# Fitting a Minibinder to NTF2-Related Export Protein 1

A phenylalanine near the start of NTF2-related export protein 1 offers its aromatic ring at one end of the binding site. From that helix, the site runs past a histidine-bearing loop and onto strands that mix nonpolar and polar side chains.

The target's sequence is: MASVDFKTYVGQACRAAEEFVNVYYSTMDKRRRLLSRLYMGTATLVWNGNAVSGQESLSEFFEMLPSSEFQINVVDCQPVHDEATPSQTTVLVVICGTVKFEGNKQRDFNQNFILTAQASPSNTVWKIASDCFRFQDWAC

The starting design, a minibinder of 75 residues, is: MSEREYYRREGLRKFRIYARALAQQRDSISEDILAKIFRGILKYAFRFYQEYFSDEEAREYFRDRVRIFRRLLRR

The predicted pose of the binder on its target:
Amino acid sequence: MASVDFKTYVGQACRAAEEFVNVYYSTMDKRRRLLSRLYMGTATLVWNGNAVSGQESLSEFFEMLPSSEFQINVVDCQPVHDEATPSQTTVLVVICGTVKFEGNKQRDFNQNFILTAQASPSNTVWKIASDCFRFQDWAC
Amino acid sequence: MSEREYYRREGLRKFRIYARALAQQRDSISEDILAKIFRGILKYAFRFYQEYFSDEEAREYFRDRVRIFRRLLRR
């Protein structure tokens, strides 16, 4: 049976991940120019199989995308044992939802983040270490 | 359903979700980091279920999940 501390830790990670996800997609939809700041400088995004690495490239990539309206259906969070990332809290976040880009039909998507957090002097700061975004393939 | 069977089934269901997601990250992080994160996920999840596993079942837990993840990486 998991201890109260263990269950409390899992709950805190899930709440942090959900808050981050809300900020992420709000930023994507409404403050696109700031989105790359949510990524670590070493982060890579794989967008439908195409890799984009580094702050400058990510910023350019996001600016080229049309205006978006994201709706999030499911968020799952899986914390990673501290031994794997001794100086950081690491979580894997799995997201499903829909998006409408201007000029395009609404599409289902999957995205997953590897998020890390390191305490700053004033606040814990969450950043995306790695990101995979895919439109969900559908076949009838 | 017993508490033991519930946690074993739920653990595998969640594992499949996270293993698929992590396998998709193979092109965005190095194999070394990917493996560290994968082992970290298994160790974290196992802490939640460890009281429900014998030593033999624990070995099977890790072996089966490694097998599943390797299969996902080949896709």

Every structure and outcome here is a computational prediction, and none comes from an assay. The binder lays helix 1 across the target's strands, while helix 2 follows the loop around target His81 toward target Phe6. Each round alters the baseline, the best design so far.

## Round 1

What happens when A21L in helix 1, F48L in helix 2 and E51S in a loop arrive together? The design scores far below the baseline. Originally, binder Ala21 rests against target Asn112 and binder Phe48 against target Phe6, while binder Glu51 has no steady partner. The variant cannot be placed reliably on the target, so its contacts offer no explanation.

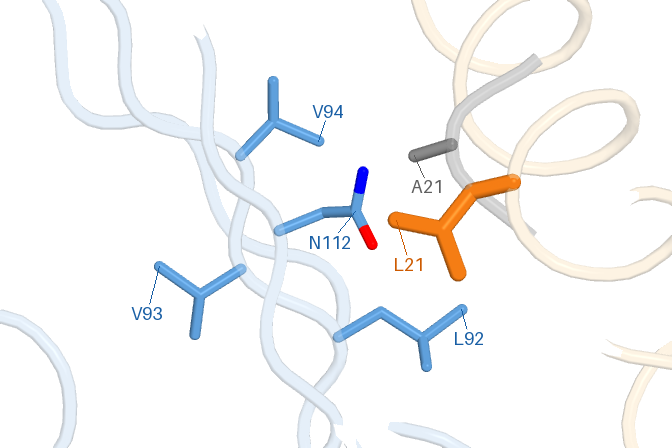
A21L is shown near target Leu92, Val94 and Asn112, with the old side chain gray, the new one orange and the target's residues blue. These views use one predicted model apiece and draw its polar contacts as dashes; the text follows the consensus of the predictions, so the two can differ.

## Round 2

How does K43I, which removes a charge from helix 2, fare? The modelled interaction gets stronger, and the change is carried forward. Binder Lys43 lies against target His81 and forms a salt bridge with target Glu83; isoleucine keeps only the histidine contact. Exposed salt bridges often contribute little, so a nonpolar neighbour for the ring may be worth more.

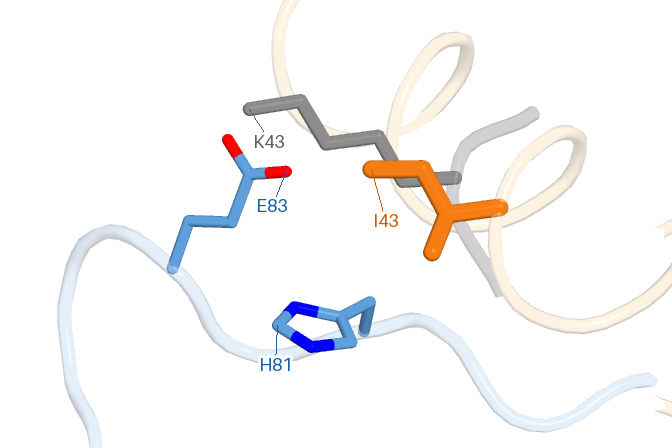
K43I is shown beside target His81 and Glu83.

## Round 3

What do larger side chains do, with L22Y and Q25R in helix 1 and G40H in helix 2? They score far below the baseline, with no dependable placement. Beforehand, binder Leu22 grazes target Ile114, and binder Gln25 hydrogen-bonds to target Asn112 and Ser130. Binder Gly40 bonds backbone to backbone with target His81, an approach that may leave no room for histidine, although no change is isolated.

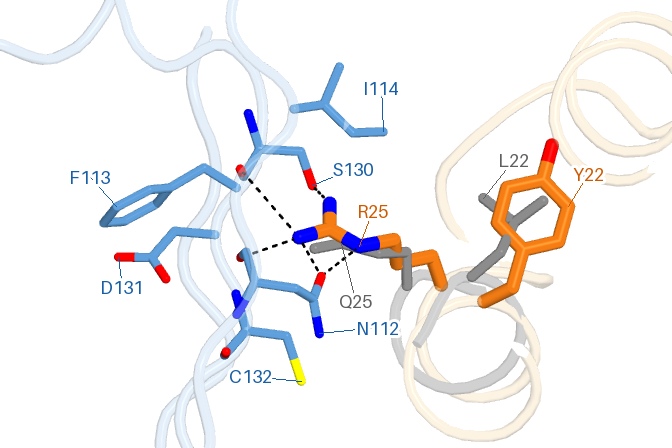
Q25R and L22Y appear near target Asn112, Ile114 and Ser130.

## Round 4

Where do Y18K and D27W in helix 1, with F48M in helix 2, take the design? The modelled interaction gets weaker. Binder Tyr18 spans target Asp76, Cys77, Gln78, Leu92 and Val94. Lysine gains a salt bridge to Asp76 and a hydrogen bond to Gln78 but loses Cys77 and Val94. Binder Lys14 meanwhile loses its own bridge to Asp76, so the new charge may merely displace another. Binder position 27 still lacks a steady partner, and Met48 keeps the neighbours of Phe48.

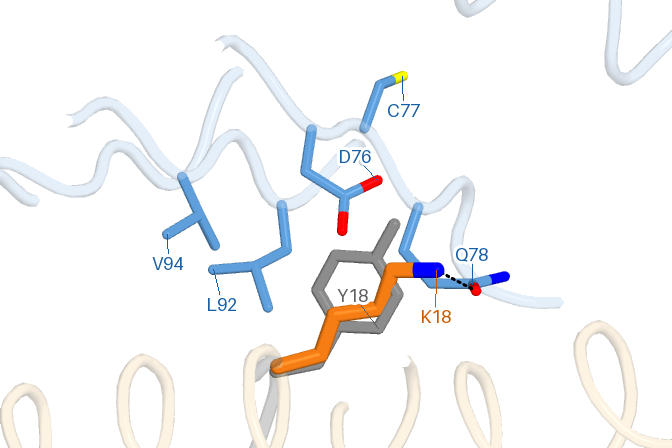
Y18K is shown with target Asp76, Cys77, Gln78, Leu92 and Val94.

## Round 5

What about L22M alone, a longer and more flexible chain in helix 1? It scores below the baseline. Binder Leu22 only brushes target Ile114, whereas methionine settles against target Leu92, and further contacts appear elsewhere. These gains do not explain the decline, and they show that touching more of the target need not help.

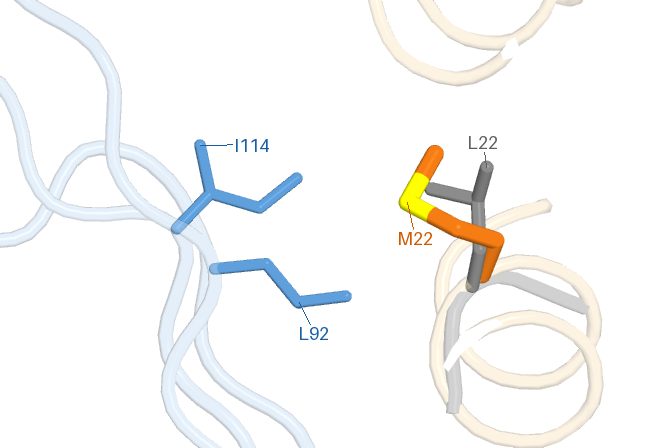
L22M is shown with target Leu92 and Ile114.

## Round 6

How do A21F and Q24D in helix 1 combine with Y44I in helix 2? Together they weaken the modelled interaction. Binder Phe21 spreads over the strands, reaching target Leu92, Val94 and Ile114, but binder positions 24 and 25 lose their hydrogen bonds to target Asn112. Binder Ile44 also lacks the tyrosine's reach to target Phe6 and Tyr9. Either loss could outweigh the added packing.

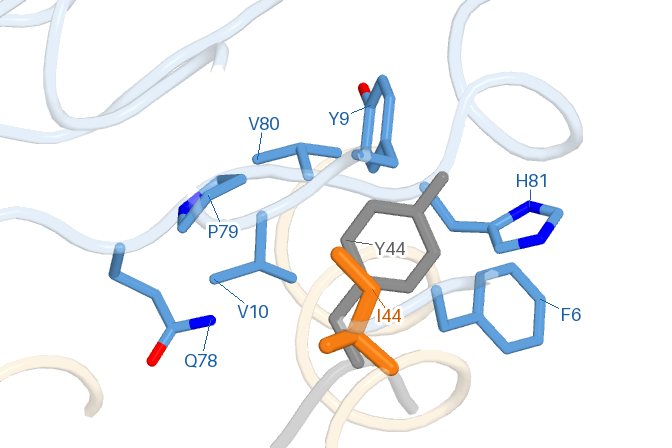
Y44I appears among target Phe6, Tyr9, Pro79 and His81.

## Round 7

What follows from swaps that preserve size, Q25E in helix 1 and I37L and I41L in helix 2? The result scores far below the baseline. Binder Glu25 keeps a hydrogen bond to target Ser130 and adds one to the Cys132 backbone, but loses Asn112, perhaps because a carboxylate cannot donate hydrogen bonds as an amide does. Binder Leu37 lets go of target Val80, and binder Leu41 hardly reaches target Gln78, so shape may matter too.

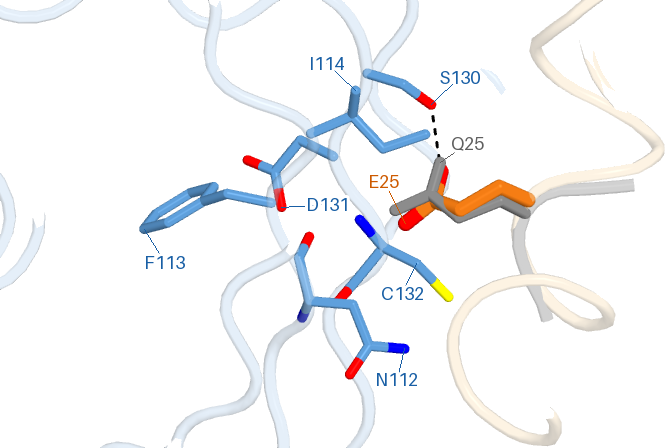
Q25E is shown with target Asn112, Ser130 and Cys132.

## Round 8

How does Q25R fare in different company, with I41M and R47L in helix 2? The modelled interaction gets weaker. Binder Arg25 still hydrogen-bonds to target Asn112 and Ser130, binder Met41 adds target Leu92 to its Gln78 contact, and binder Leu47 stays on target Phe6. However, binder Ser28 and Ile37 lose target Thr44 and Ile114, respectively, suggesting that the longer chains disturb their neighbours.

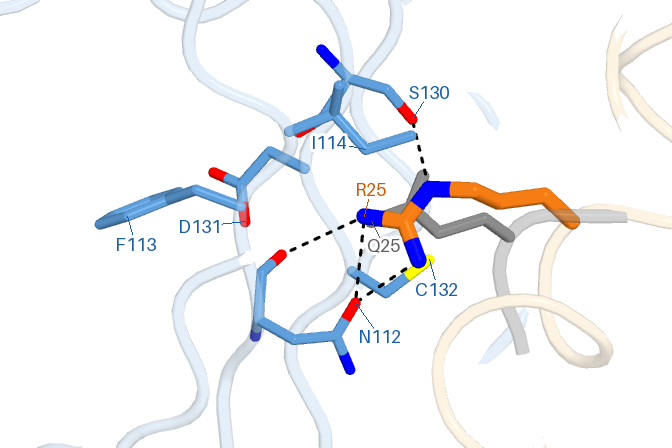
Q25R appears beside target Asn112, Ile114, Ser130 and Cys132.

## Round 9

What is the effect of F48V, which takes a ring off helix 2? The design scores about level with the baseline. Binder Phe48 touches target Phe6 and Lys7, while valine retains only Phe6. The ring seems dispensable in this setting, but the change is not kept.

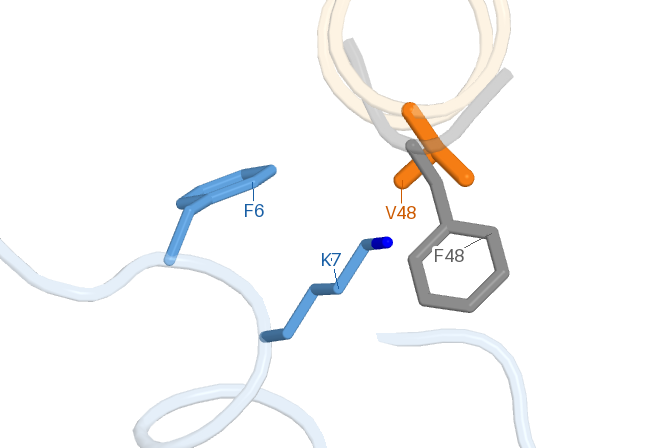
F48V is shown against target Phe6 and Lys7.

## Round 10

What if I29E in a loop joins I41V and I43Q in helix 2? The modelled interaction gets much weaker, and no trustworthy arrangement emerges. In the baseline, binder Ile29 skims target Ile114 and Ser130, while binder Ile41 and Ile43 lean on target Gln78 and His81, respectively. Each change removes nonpolar surface, a plausible cost that cannot be pinned on one position.

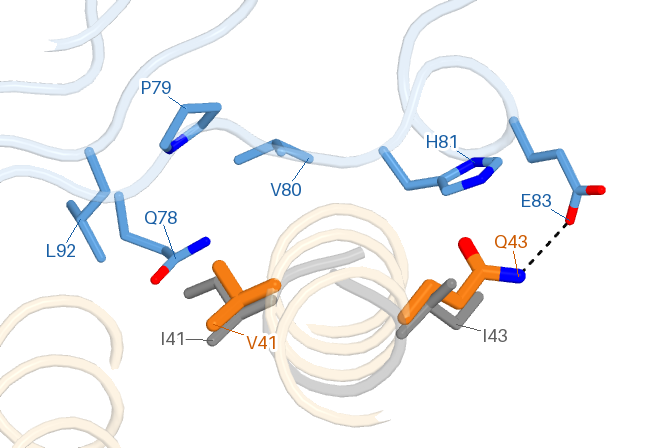
I41V and I43Q appear near target Gln78, Val80 and His81.

## Round 11

How does helix 1 respond to Y18V by itself? The modelled interaction is essentially unchanged. Binder Val18 keeps target Gln78 and Leu92 but gives up Asp76, Val94 and the tyrosine's hydrogen bond to the Cys77 backbone. Binder Lys14 trades its salt bridge for a bond to that backbone, and binder Ala21 reaches Val94, so neighbours may compensate. The baseline keeps its tyrosine.

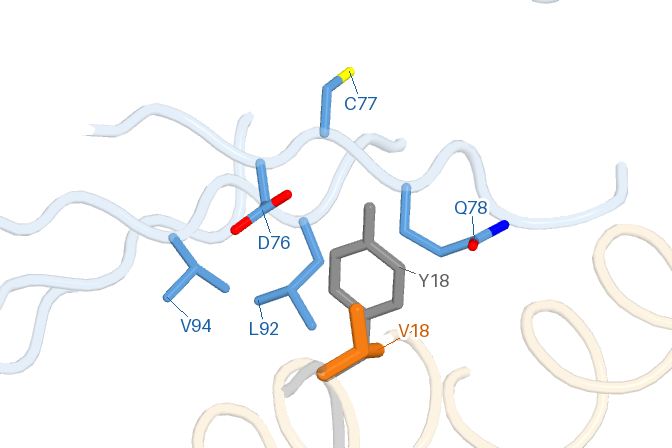
Y18V is shown with target Cys77, Gln78, Leu92 and Val94.

## Round 12

What does I41D, placing an acid in helix 2, do on its own? It scores far below the baseline. Binder Ile41 sits against target Gln78, near the nonpolar Val80 and Leu92, whereas the variant has no reliable bound structure. A likely reason is that aspartate supplies less packing and pays heavily for shedding water there.

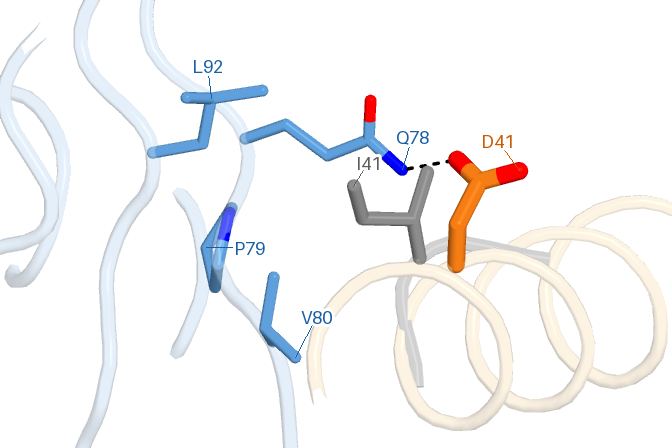
I41D appears near target Gln78, Pro79, Val80 and Leu92.

## Round 13

And the opposite charge, I41K, together with D27G and F48M? This design also scores far below the baseline. Binder Lys41 keeps target Gln78 and forms a salt bridge with target Asp76, but the binder shifts, and its Lys14 and Tyr18 lose that aspartate. Binder Met48 holds target Lys7 without Phe6, and binder position 27 remains unengaged. Charge at position 41 may again be responsible, though glycine could also loosen helix 1.

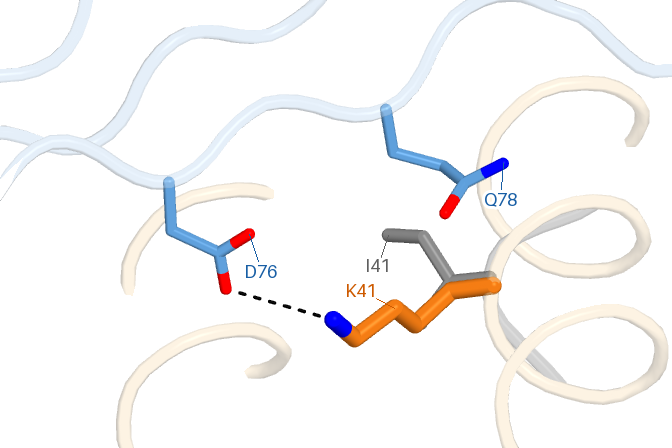
I41K is shown with target Asp76 and Gln78, the old binder laid onto the new pose.

## Round 14

What comes of I17M in helix 1? It scores about the same as the baseline, which stands. Binder Ile17 touches target Val94, and methionine keeps that contact while extending to target Asp76. Either nonpolar chain appears able to cover the valine.

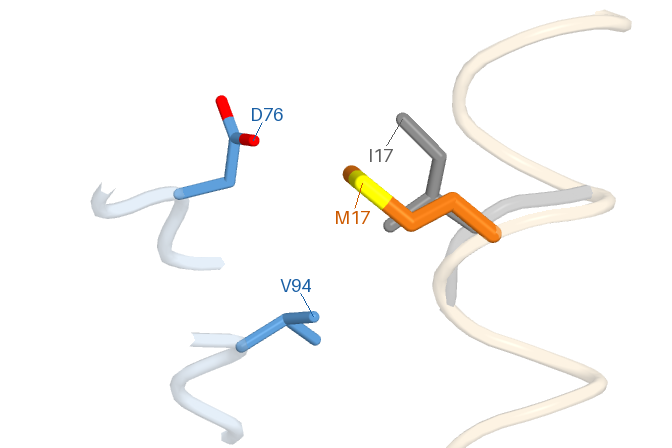
I17M is shown beside target Asp76 and Val94.

## Round 15

What happens when Q25H adds a ring to helix 1 and Y44N removes one from helix 2? The modelled interaction gets stronger, and both changes enter the baseline. Binder His25 loses glutamine's bond to the backbone of target Asn112 but still hydrogen-bonds to Asn112 and Ser130, and adds packing against Asn112 and Cys132. Binder Asn44 gives up target Tyr9 and Val80, keeps Phe6 and His81, and hydrogen-bonds to the Pro79 backbone. Compact polar groups may suit both spots, but the credit cannot be divided.

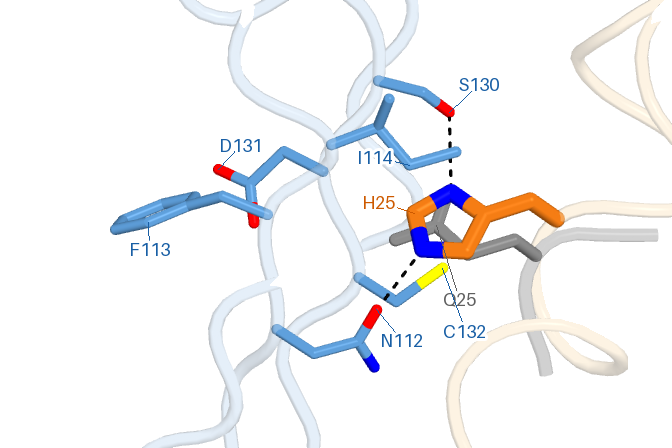
Q25H appears with target Asn112, Ile114, Ser130 and Cys132.

## Round 16

How do I29N in the loop and R47M in helix 2 compare with this baseline? They score far below it. Binder Asn29 turns a glancing contact into a hydrogen bond with target Ser130, and binder Met47 rests on target Phe6 as arginine does. Although binder Tyr18 loses its packing against target Cys77, the contacts do not account for so large a drop.

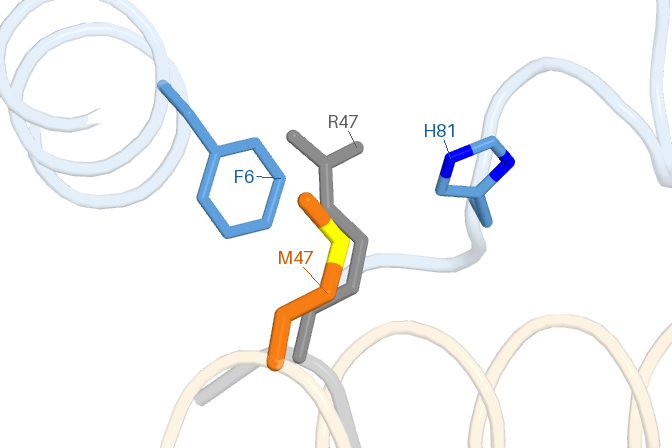
R47M is shown near target Phe6 and His81.

## Round 17

What do the conservative changes K36R, R47K and F48Y do along helix 2? The design scores above the baseline and replaces it. Binder Arg36 keeps lysine's contact with target Ala84 and adds a hydrogen bond to its backbone. Binder Lys47 stays on target Phe6, and binder Tyr48 covers target Phe6, Lys7 and Val10 as phenylalanine does. Binder Glu51 gains a salt bridge to Lys7. Polar bonds added over intact packing may explain the joint gain.

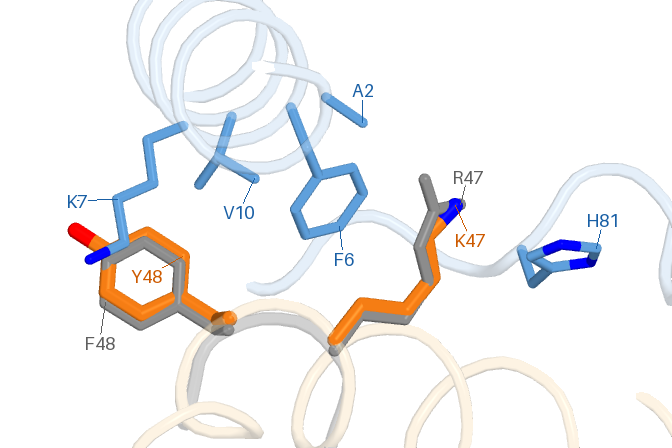
F48Y and R47K appear beside target Phe6, Lys7 and Val10.

## Round 18

What does I37Y, a bulkier residue in helix 2, bring? The modelled interaction stays about as strong, and the change is not adopted. Binder Tyr37 retains target Ile114 while exchanging Val80 for Thr85 and Thr90, apparently an even trade.

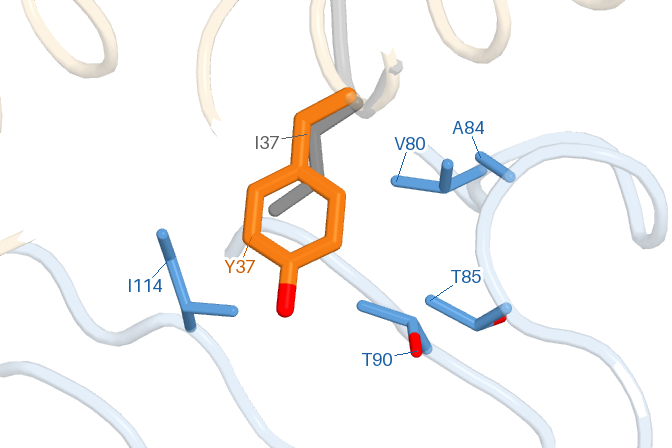
I37Y is shown with target Val80, Thr85, Thr90 and Ile114.

## What the target asks of a binder

The best design comes from round 17 and scores far above the start. It carries Q25H, K36R, K43I, Y44N, R47K and F48Y.

Its sequence is: MSEREYYRREGLRKFRIYARALAQHRDSISEDILARIFRGILINAFKYYQEYFSDEEAREYFRDRVRIFRRLLRR

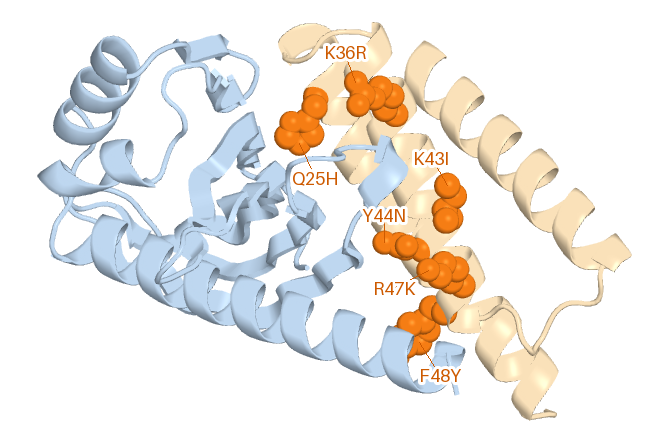
The whole final complex shows the target in pale blue and the binder in pale orange, with side chains that differ from the start as orange spheres.

On helix 1, the predictions favor nonpolar cover for target Leu92 and Val94, supplied by binder positions 17, 18 and 21. There is some freedom here, since methionine serves at 17 and valine at 18. Facing target Asn112 and Ser130, they favor neutral hydrogen-bonding groups, as in binder Gln24 and His25.

On helix 2, they favor isoleucine at 41 against target Gln78 and at 43 against target His81, both supported by single changes. Binder Gly40 meets the target loop's backbone, as do Arg36 and Asn44, whose support comes only from combined changes. Binder positions 44, 47 and 48 gather around target Phe6, and positions 37 and 48 tolerate different sizes.

The clearest things to avoid are aspartate at 41 and methionine at 22. Designs with a charge at 18 or 25, lysine at 41, bulk at 21 or 40, or a polar residue at 29 also score lower, though always alongside other changes. Overall, the predictions favor preserving the existing fit, because a new salt bridge or a wider footprint does not by itself strengthen the modelled interaction.